# Reading an antibody interface on a death on curing protein

The antibody Fv studied here covers a mostly helical surface of a bacterial putative death on curing protein. One helical stretch near the target's N terminus mixes charged and hydrophobic side chains. A second, from later in the chain, adds a largely aliphatic patch, and a few loop residues complete the site.

Target sequence: MTTPVWINEQDVLAIHERLIFLHGGASGIRDRNLLKSALARPLNFSVYDQQSDIFLLAATYTSGILQNHPFVDGNKRTGFVIGVLFLELNGYKFIANEEDSAQAIISLAEGSLDELGFRLFIEHNSIAT

Starting Fv: VH: QVQLQESGPGLVKPSETLSLTCTVSGFTINGNEWHWVRQAPGKGLEWLGVITGKARTEYNTPFTSRLTISVDTSKNQFSLKLSSVTAADTAVYYCARFGIIGDGHWGQGTLVTVSS VL: EIVLTQSPDFQSVTPKEKVTITCRASQSVLLFLHWYQQKPDQSPKLLIKHIRFLESGIPSRFSGSGSGTDFTLTINSLEAEDAATYYCQQSSTFRHTFGQGTKLEIK

A model of the two together, with the target as the first chain:
Amino acid sequence: MTTPVWINEQDVLAIHERLIFLHGGASGIRDRNLLKSALARPLNFSVYDQQSDIFLLAATYTSGILQNHPFVDGNKRTGFVIGVLFLELNGYKFIANEEDSAQAIISLAEGSLDELGFRLFIEHNSIAT
Amino acid sequence: QVQLQESGPGLVKPSETLSLTCTVSGFTINGNEWHWVRQAPGKGLEWLGVITGKARTEYNTPFTSRLTISVDTSKNQFSLKLSSVTAADTAVYYCARFGIIGDGHWGQGTLVTVSS
Amino acid sequence: EIVLTQSPDFQSVTPKEKVTITCRASQSVLLFLHWYQQKPDQSPKLLIKHIRFLESGIPSRFSGSGSGTDFTLTINSLEAEDAATYYCQQSSTFRHTFGQGTKLEIK
């Protein structure tokens, strides 16, 4: 198994600022420790779960941000974008359309889609590069 | 497929205003960052500024007094106006979309010559 | 303002040789460093995104490396079609900048 290319806290903060500029909303971090905790989760899965894969790790980035809500605004968009970025840094291209992606993110945030269901959505909408 | 096309006059007199429009197709202008970049003959790429679908702007520092970027979401277009031009403003002007995940889509470019 | 400085400005190269182009940023640009190729009378074309990841359809002879402030574009076996000008670009903020360019010519 190749070592994944990880997304670190500084990368996420830069992406969040770009997304606030693009879409509006209040800038700022609500809880930096919750951000650190969300970003640690994919690394922990890769060490302790022998059956983790790139799709699960990408899903874990997204769901971690949504669950921990570390930003004042933009948590859904930031969580989605860092999950897709992780996927694309690790050998896959994400091809879902905007409507399907928005629906999946809303469902994940509301709890009608769980993390494993979101992993399947990612896998189904990814092609190897 | 995102496509971008620059349009506008290819010749502008000194001291007048250079005006260009970028027409976007295959993608809506809302929810994206839209950029202008220029390249003087034989020179490198120079970033001019950005506008979002909500009309938030940032300009490269040397251009803040002369540059206006605007957006018309009903026409799926964004535009550039550069006032008080001189021969130094002669360049190929590109519109572009730079995505956060690393998309780089460019128009074909349009040459604008500043000459009497 | 983040300044990107490329080296060299110009290089005349023989086909099949390895070519290395560097880009140095005045401050960290994190992972947000990209490489473009521009041929005469064409728009810039994205080659490499996020330091080392090849864009679709780009030949594997191109590679990128580096971190933080120091980055390298490598062409491992130059082909004649690779004669072009190469630019690094940073997107760590919504204010983008480009390096001054590196022109490659075939001997």

All structures and outcomes below are a structural model's predictions and have not been checked by experiment. Binder residues are marked VH or VL, and residues without a chain label belong to the target. Numbering runs sequentially along each chain and follows no antibody scheme. Each trial makes one mutation in the parent, meaning the best design so far, and is judged against it.

## 1. VL F32T

Q: VL F32, in CDR-L1, rests against target D11, A14 and I15. What happens when threonine replaces it?

A: The mutation is predicted to be severely damaging. Threonine keeps no steady contact with the target, and elsewhere VH I100 loses I15 and VL F53 loses V5. The short, polar side chain probably cannot span the space that the ring fills against the helix. The starting design remains the parent.

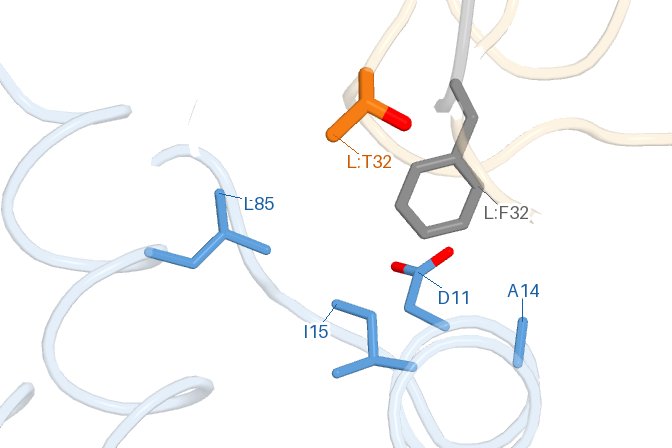
VL F32T beside target D11, A14, I15 and L85, with the old side chain in gray, the new one in orange and target residues in blue. Dashes in these pictures mark polar contacts in a single prediction; a bond that most other predictions lack is treated as absent in the text.

## 2. VL L31I

Q: VL L31, also in CDR-L1, lies against target D11. Does changing it to its isomer, isoleucine, matter?

A: Predicted binding is about the same. Isoleucine meets D11 just as leucine does, which suggests that the branch point matters little for a side chain of this size here. The parent keeps leucine.

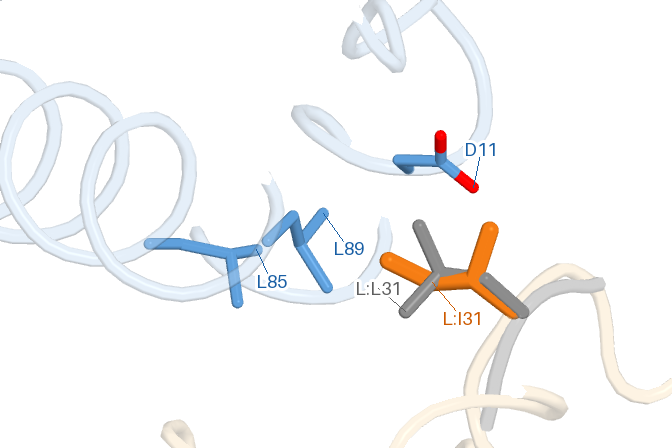
VL L31I with target D11, L85 and L89.

## 3. VH I100W

Q: VH I100, in CDR-H3, sits among target I15, R18 and L19. How does tryptophan fare there?

A: This variant is far less likely to bind, by the model. No reliable placement on the target emerges, so its contacts cannot be described. One plausible reading is that the rigid indole is too large for the space isoleucine occupies. The mutation is dropped.

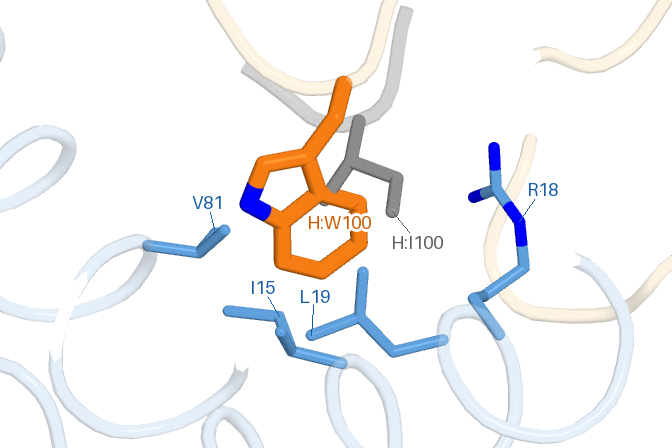
VH I100W, with the variant laid onto the parent's pose, beside target I15, R18, L19 and V81.

## 4. VH E33L

Q: VH E33, in CDR-H1, forms a salt bridge with target R18. What follows from exchanging it for leucine?

A: Predicted binding is weaker. The salt bridge disappears, and leucine leans on F21 and L22 instead. R18 gains a hydrogen bond from the VH I100 backbone and a contact with VL F32, while VL F53 loses V5. The new contacts apparently do not make up for the lost charge pairing, and glutamate stays.

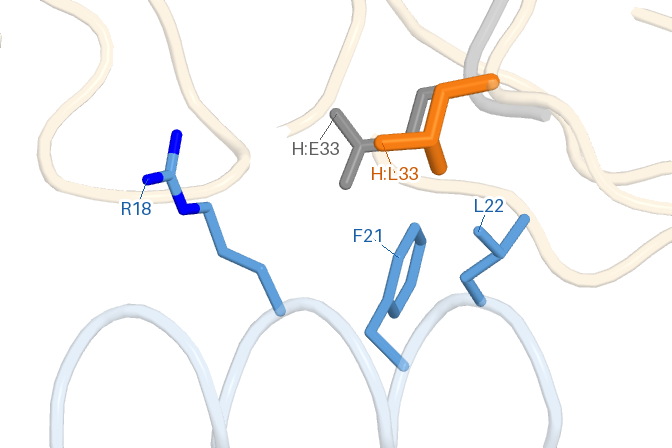
VH E33L with target R18, F21 and L22.

## 5. VH I100Y

Q: Tyrosine offers a single ring tipped with a hydroxyl. What does it do in place of VH I100?

A: It is predicted to weaken binding greatly. Tyrosine keeps L19 but trades I15 and R18 for L22 and V81. The ring seems to reach past the spot that isoleucine fills, and placing a hydroxyl among aliphatic residues may add a cost. The parent is unchanged.

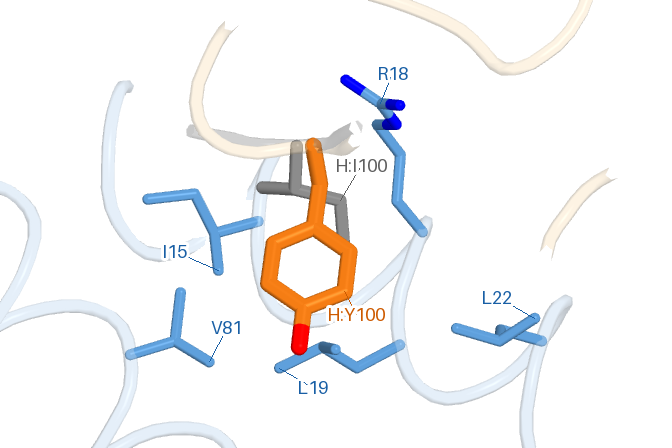
VH I100Y among target I15, R18, L19, L22 and V81.

## 6. VH I101L

Q: VH I101, in CDR-H3, touches target V81 and V84. What is the effect of leucine here?

A: The mutation is predicted to be advantageous. Leucine keeps V84 and exchanges V81 for L85, while VL F53 loses its contact with V5. Because the two side chains match in size and are similarly hydrophobic, shape is the likely cause: branching farther from the backbone may suit this aliphatic patch. VH I101L is carried forward.

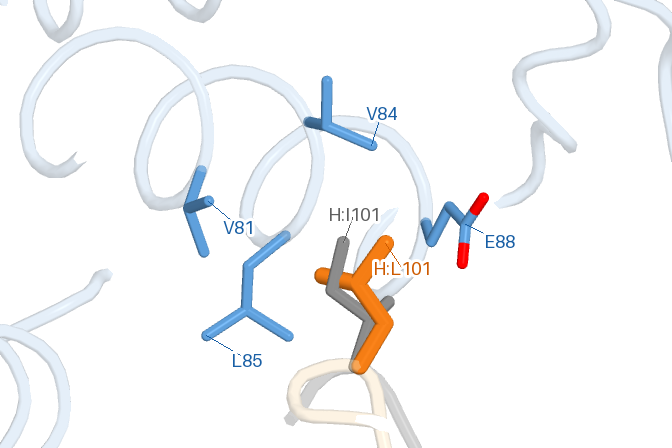
VH I101L beside target V81, V84, L85 and E88.

## 7. VH I100F

Q: In the new parent, VH I100 contacts target R18 and L19. How does phenylalanine, a ring with no polar group, compare?

A: Predicted binding is much weaker. Phenylalanine retains R18 and L19 and adds I15 and V81, but the parent's salt bridge between VL K49 and target E88 is lost. Touching more residues need not mean fitting better. Since tryptophan, tyrosine and phenylalanine all fare badly, aromatic bulk or shape is a likelier common cause than polarity. Isoleucine is retained.

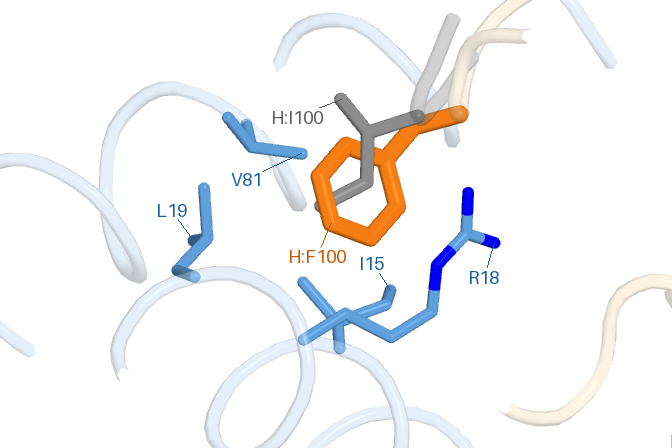
VH I100F with target I15, R18, L19 and V81.

## 8. VL L31Y

Q: VL L31 now touches both target D11 and L85. What happens when it becomes tyrosine?

A: By the model, the design becomes far less likely to bind. Tyrosine holds those contacts and extends to L89, but the neighboring VL F32 comes away from D11 and A14. Given that isoleucine is tolerated here, the larger ring may be crowding VL F32 out of position. Leucine stays.

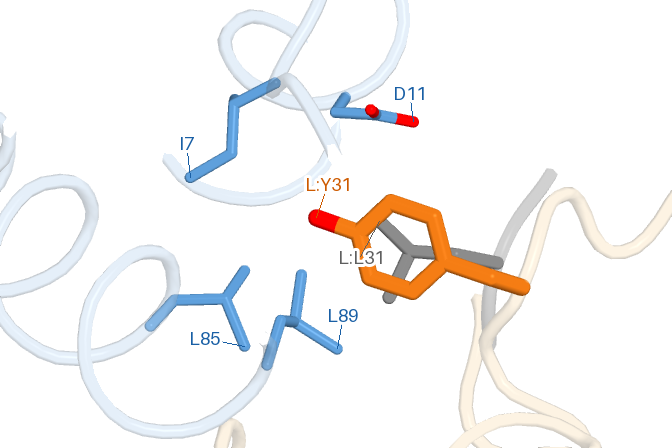
VL L31Y near target I7, D11, L85 and L89.

## 9. VL F94I

Q: VL F94, in CDR-L3, lies against target F21. How does the design respond to isoleucine in its place?

A: The change is predicted to strengthen binding. Isoleucine still meets F21, so this contact does not seem to need a second aromatic ring. The only other difference is the loss of a hydrogen bond from the VL S91 backbone to R18, and the contacts therefore leave the gain unexplained. VL F94I joins the parent.

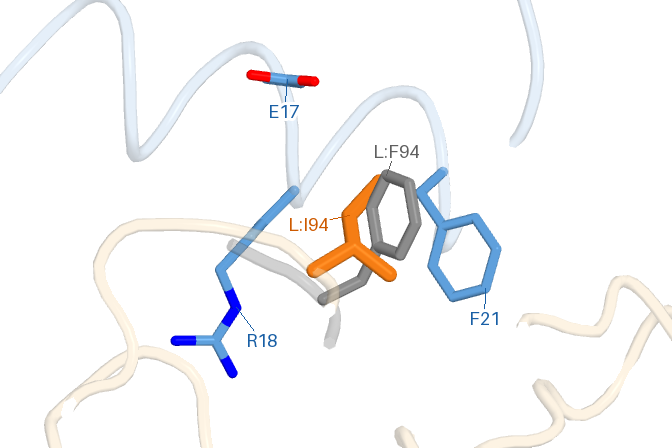
VL F94I with target E17, R18 and F21.

## 10. VL L30G

Q: VL L30, in CDR-L1, rests on target Q10. What does glycine, with no side chain, do here?

A: Predicted binding is stronger. Glycine only grazes Q10 and D11, but its neighbors gain hydrogen bonds: VL S28 reaches Q10 through both backbone and side chain, and the VL L31 backbone bonds to D11. Less bulk or greater backbone freedom probably lets the loop settle against this polar part of the helix. VL L30G is carried forward.

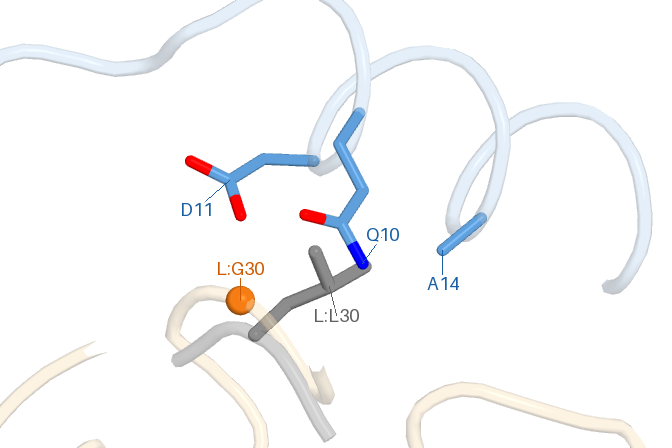
VL L30G beside target Q10, D11 and A14.

## 11. VL S91D

Q: VL S91, in CDR-L3, now makes only glancing contact with target R18. What comes of putting aspartate there?

A: The mutation is predicted to be tolerated, with no clear gain. Aspartate forms a salt bridge with R18, and the VH G99 backbone also bonds to that arginine. However, VH L101 loses V84 and VL F32 loses L85. These losses, or the cost of stripping water from a carboxylate, may cancel the benefit. The parent keeps serine.

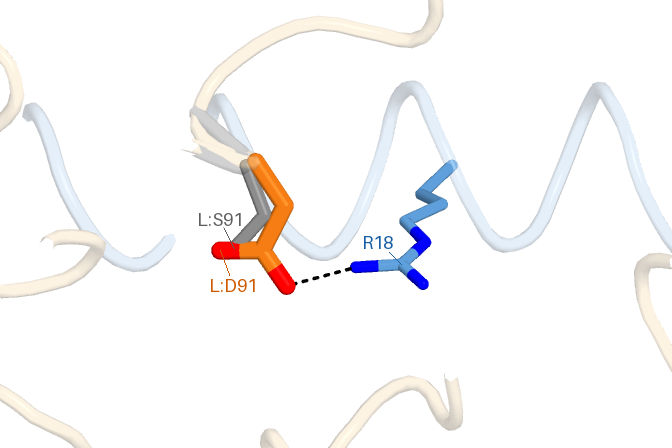
VL S91D with target R18.

## 12. VL F53Y

Q: VL F53, in CDR-L2, covers target V5 and L89. Does the added hydroxyl of tyrosine make a difference?

A: The variant is about as likely to bind as the parent, by the model. Tyrosine stays against L89 and hydrogen bonds to its backbone, but no longer touches V5. This looks like an even trade, and phenylalanine remains.

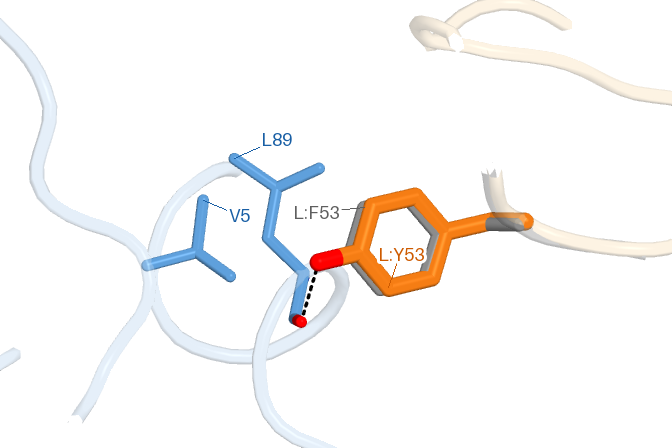
VL F53Y beside target V5 and L89.

## 13. VH R56Q

Q: VH R56, in CDR-H2, lies along target F21 and hydrogen bonds to the backbone of F21 and L22. How does glutamine compare?

A: Predicted binding hardly changes. Glutamine gives up the hydrogen bonds but stays in contact with F21. Those bonds may be worth little overall, perhaps because water can satisfy the same backbone groups. The mutation is not adopted.

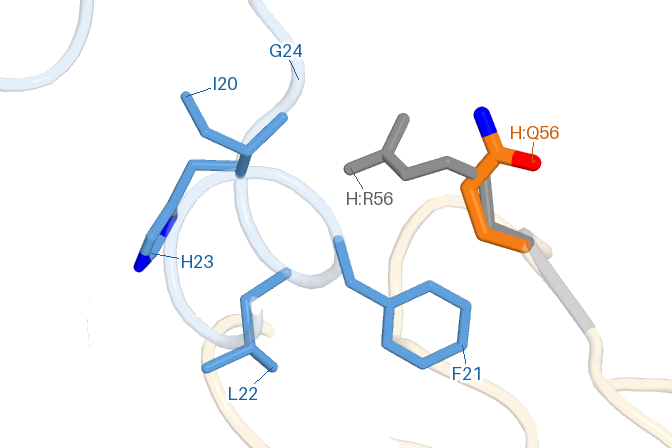
VH R56Q with target I20, F21, L22, H23 and G24.

## 14. VH T52R

Q: VH T52, also in CDR-H2, sits against target F21 and L22. What happens with arginine at this position?

A: The model predicts a highly damaging effect. Arginine keeps both contacts, adds H23 and hydrogen bonds to the backbone of F21 and L22. Meanwhile, VH K54 loses its bond to the H23 backbone, and VH R56 its bond to the L22 backbone. As trial 13 suggests that the VH R56 bond is dispensable, the harm more likely comes from crowding, displacement of VH K54 or repulsion within an already positive loop. Threonine stays.

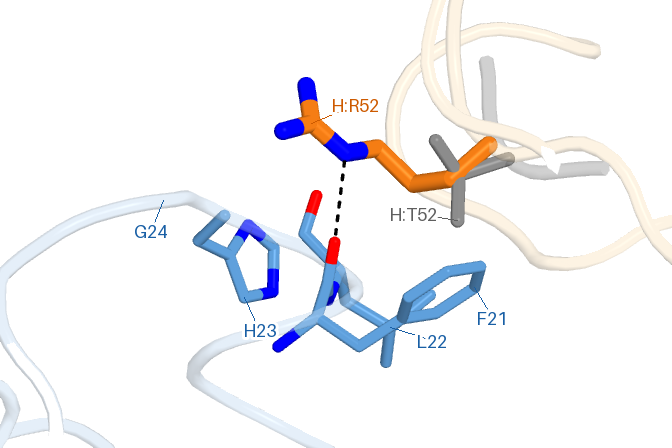
VH T52R beside target F21, L22, H23 and G24.

## 15. VH R56S

Q: What is the effect of shortening VH R56 to serine?

A: Serine is predicted to be tolerated, leaving the design level with the parent. Like glutamine, it touches F21 without bonding to the backbone of F21 or L22. Neither length nor positive charge appears essential here. The parent keeps arginine.

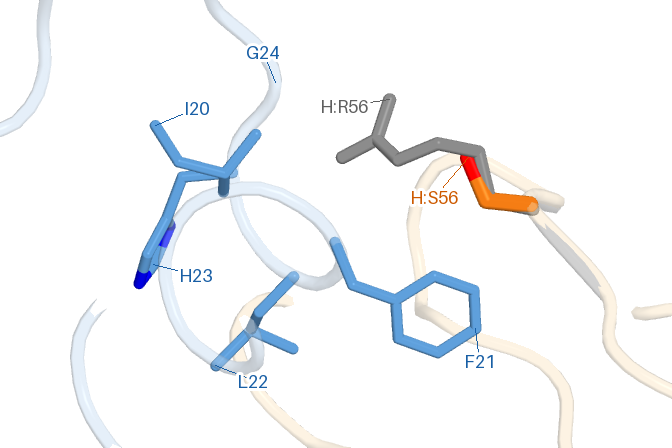
VH R56S with target I20, F21, L22, H23 and G24.

## The best design

The best design is the variant from trial 10, which combines VH I101L, VL F94I and VL L30G. Its predicted binding is much stronger than that of the starting Fv, and its interface is modelled with confidence.

Its sequence: VH: QVQLQESGPGLVKPSETLSLTCTVSGFTINGNEWHWVRQAPGKGLEWLGVITGKARTEYNTPFTSRLTISVDTSKNQFSLKLSSVTAADTAVYYCARFGILGDGHWGQGTLVTVSS VL: EIVLTQSPDFQSVTPKEKVTITCRASQSVGLFLHWYQQKPDQSPKLLIKHIRFLESGIPSRFSGSGSGTDFTLTINSLEAEDAATYYCQQSSTIRHTFGQGTKLEIK

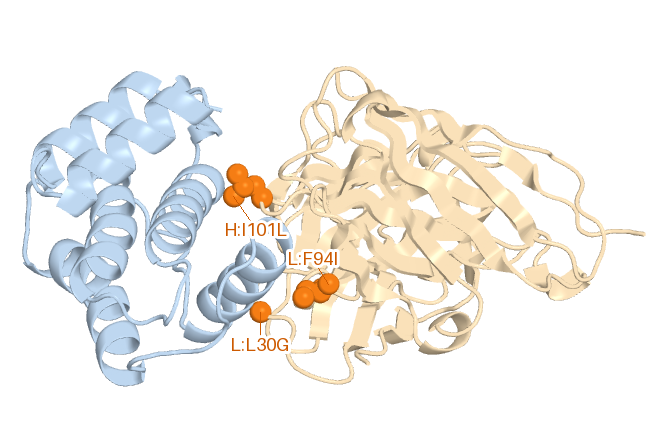
The whole final complex, with the target in pale blue, the binder in pale orange and the mutated residues VH L101, VL G30 and VL I94 as orange spheres.

## What this target wants from a binder

On the hydrophobic parts of the helices, the predictions favor medium-sized aliphatic side chains: isoleucine at VH 100 against I15, R18 and L19, leucine at VH 101 against V84 and L85, and isoleucine at VL 94 against E17 and F21. A ring is favored at VL 32, where phenylalanine spans D11, A14, I15 and L85. Either phenylalanine or tyrosine serves at VL 53 beside L89.

On the polar parts, they favor glutamate at VH 33 to pair with R18, while a second acid at VL 91 adds no clear benefit. Glycine at VL 30 is preferred to leucine, apparently because it lets CDR-L1 hydrogen bond to Q10 and D11. VL 31 accepts leucine or isoleucine. Near F21 and L22, compact threonine suits VH 52, whereas VH 56 accepts arginine, glutamine or serine.

The predictions argue against aromatics at VH 100, tyrosine at VL 31, arginine at VH 52, shrinking VL F32 to threonine and replacing VH E33 with leucine. Across this surface, they favor side chains that fit the available space over larger ones that simply reach more of the target.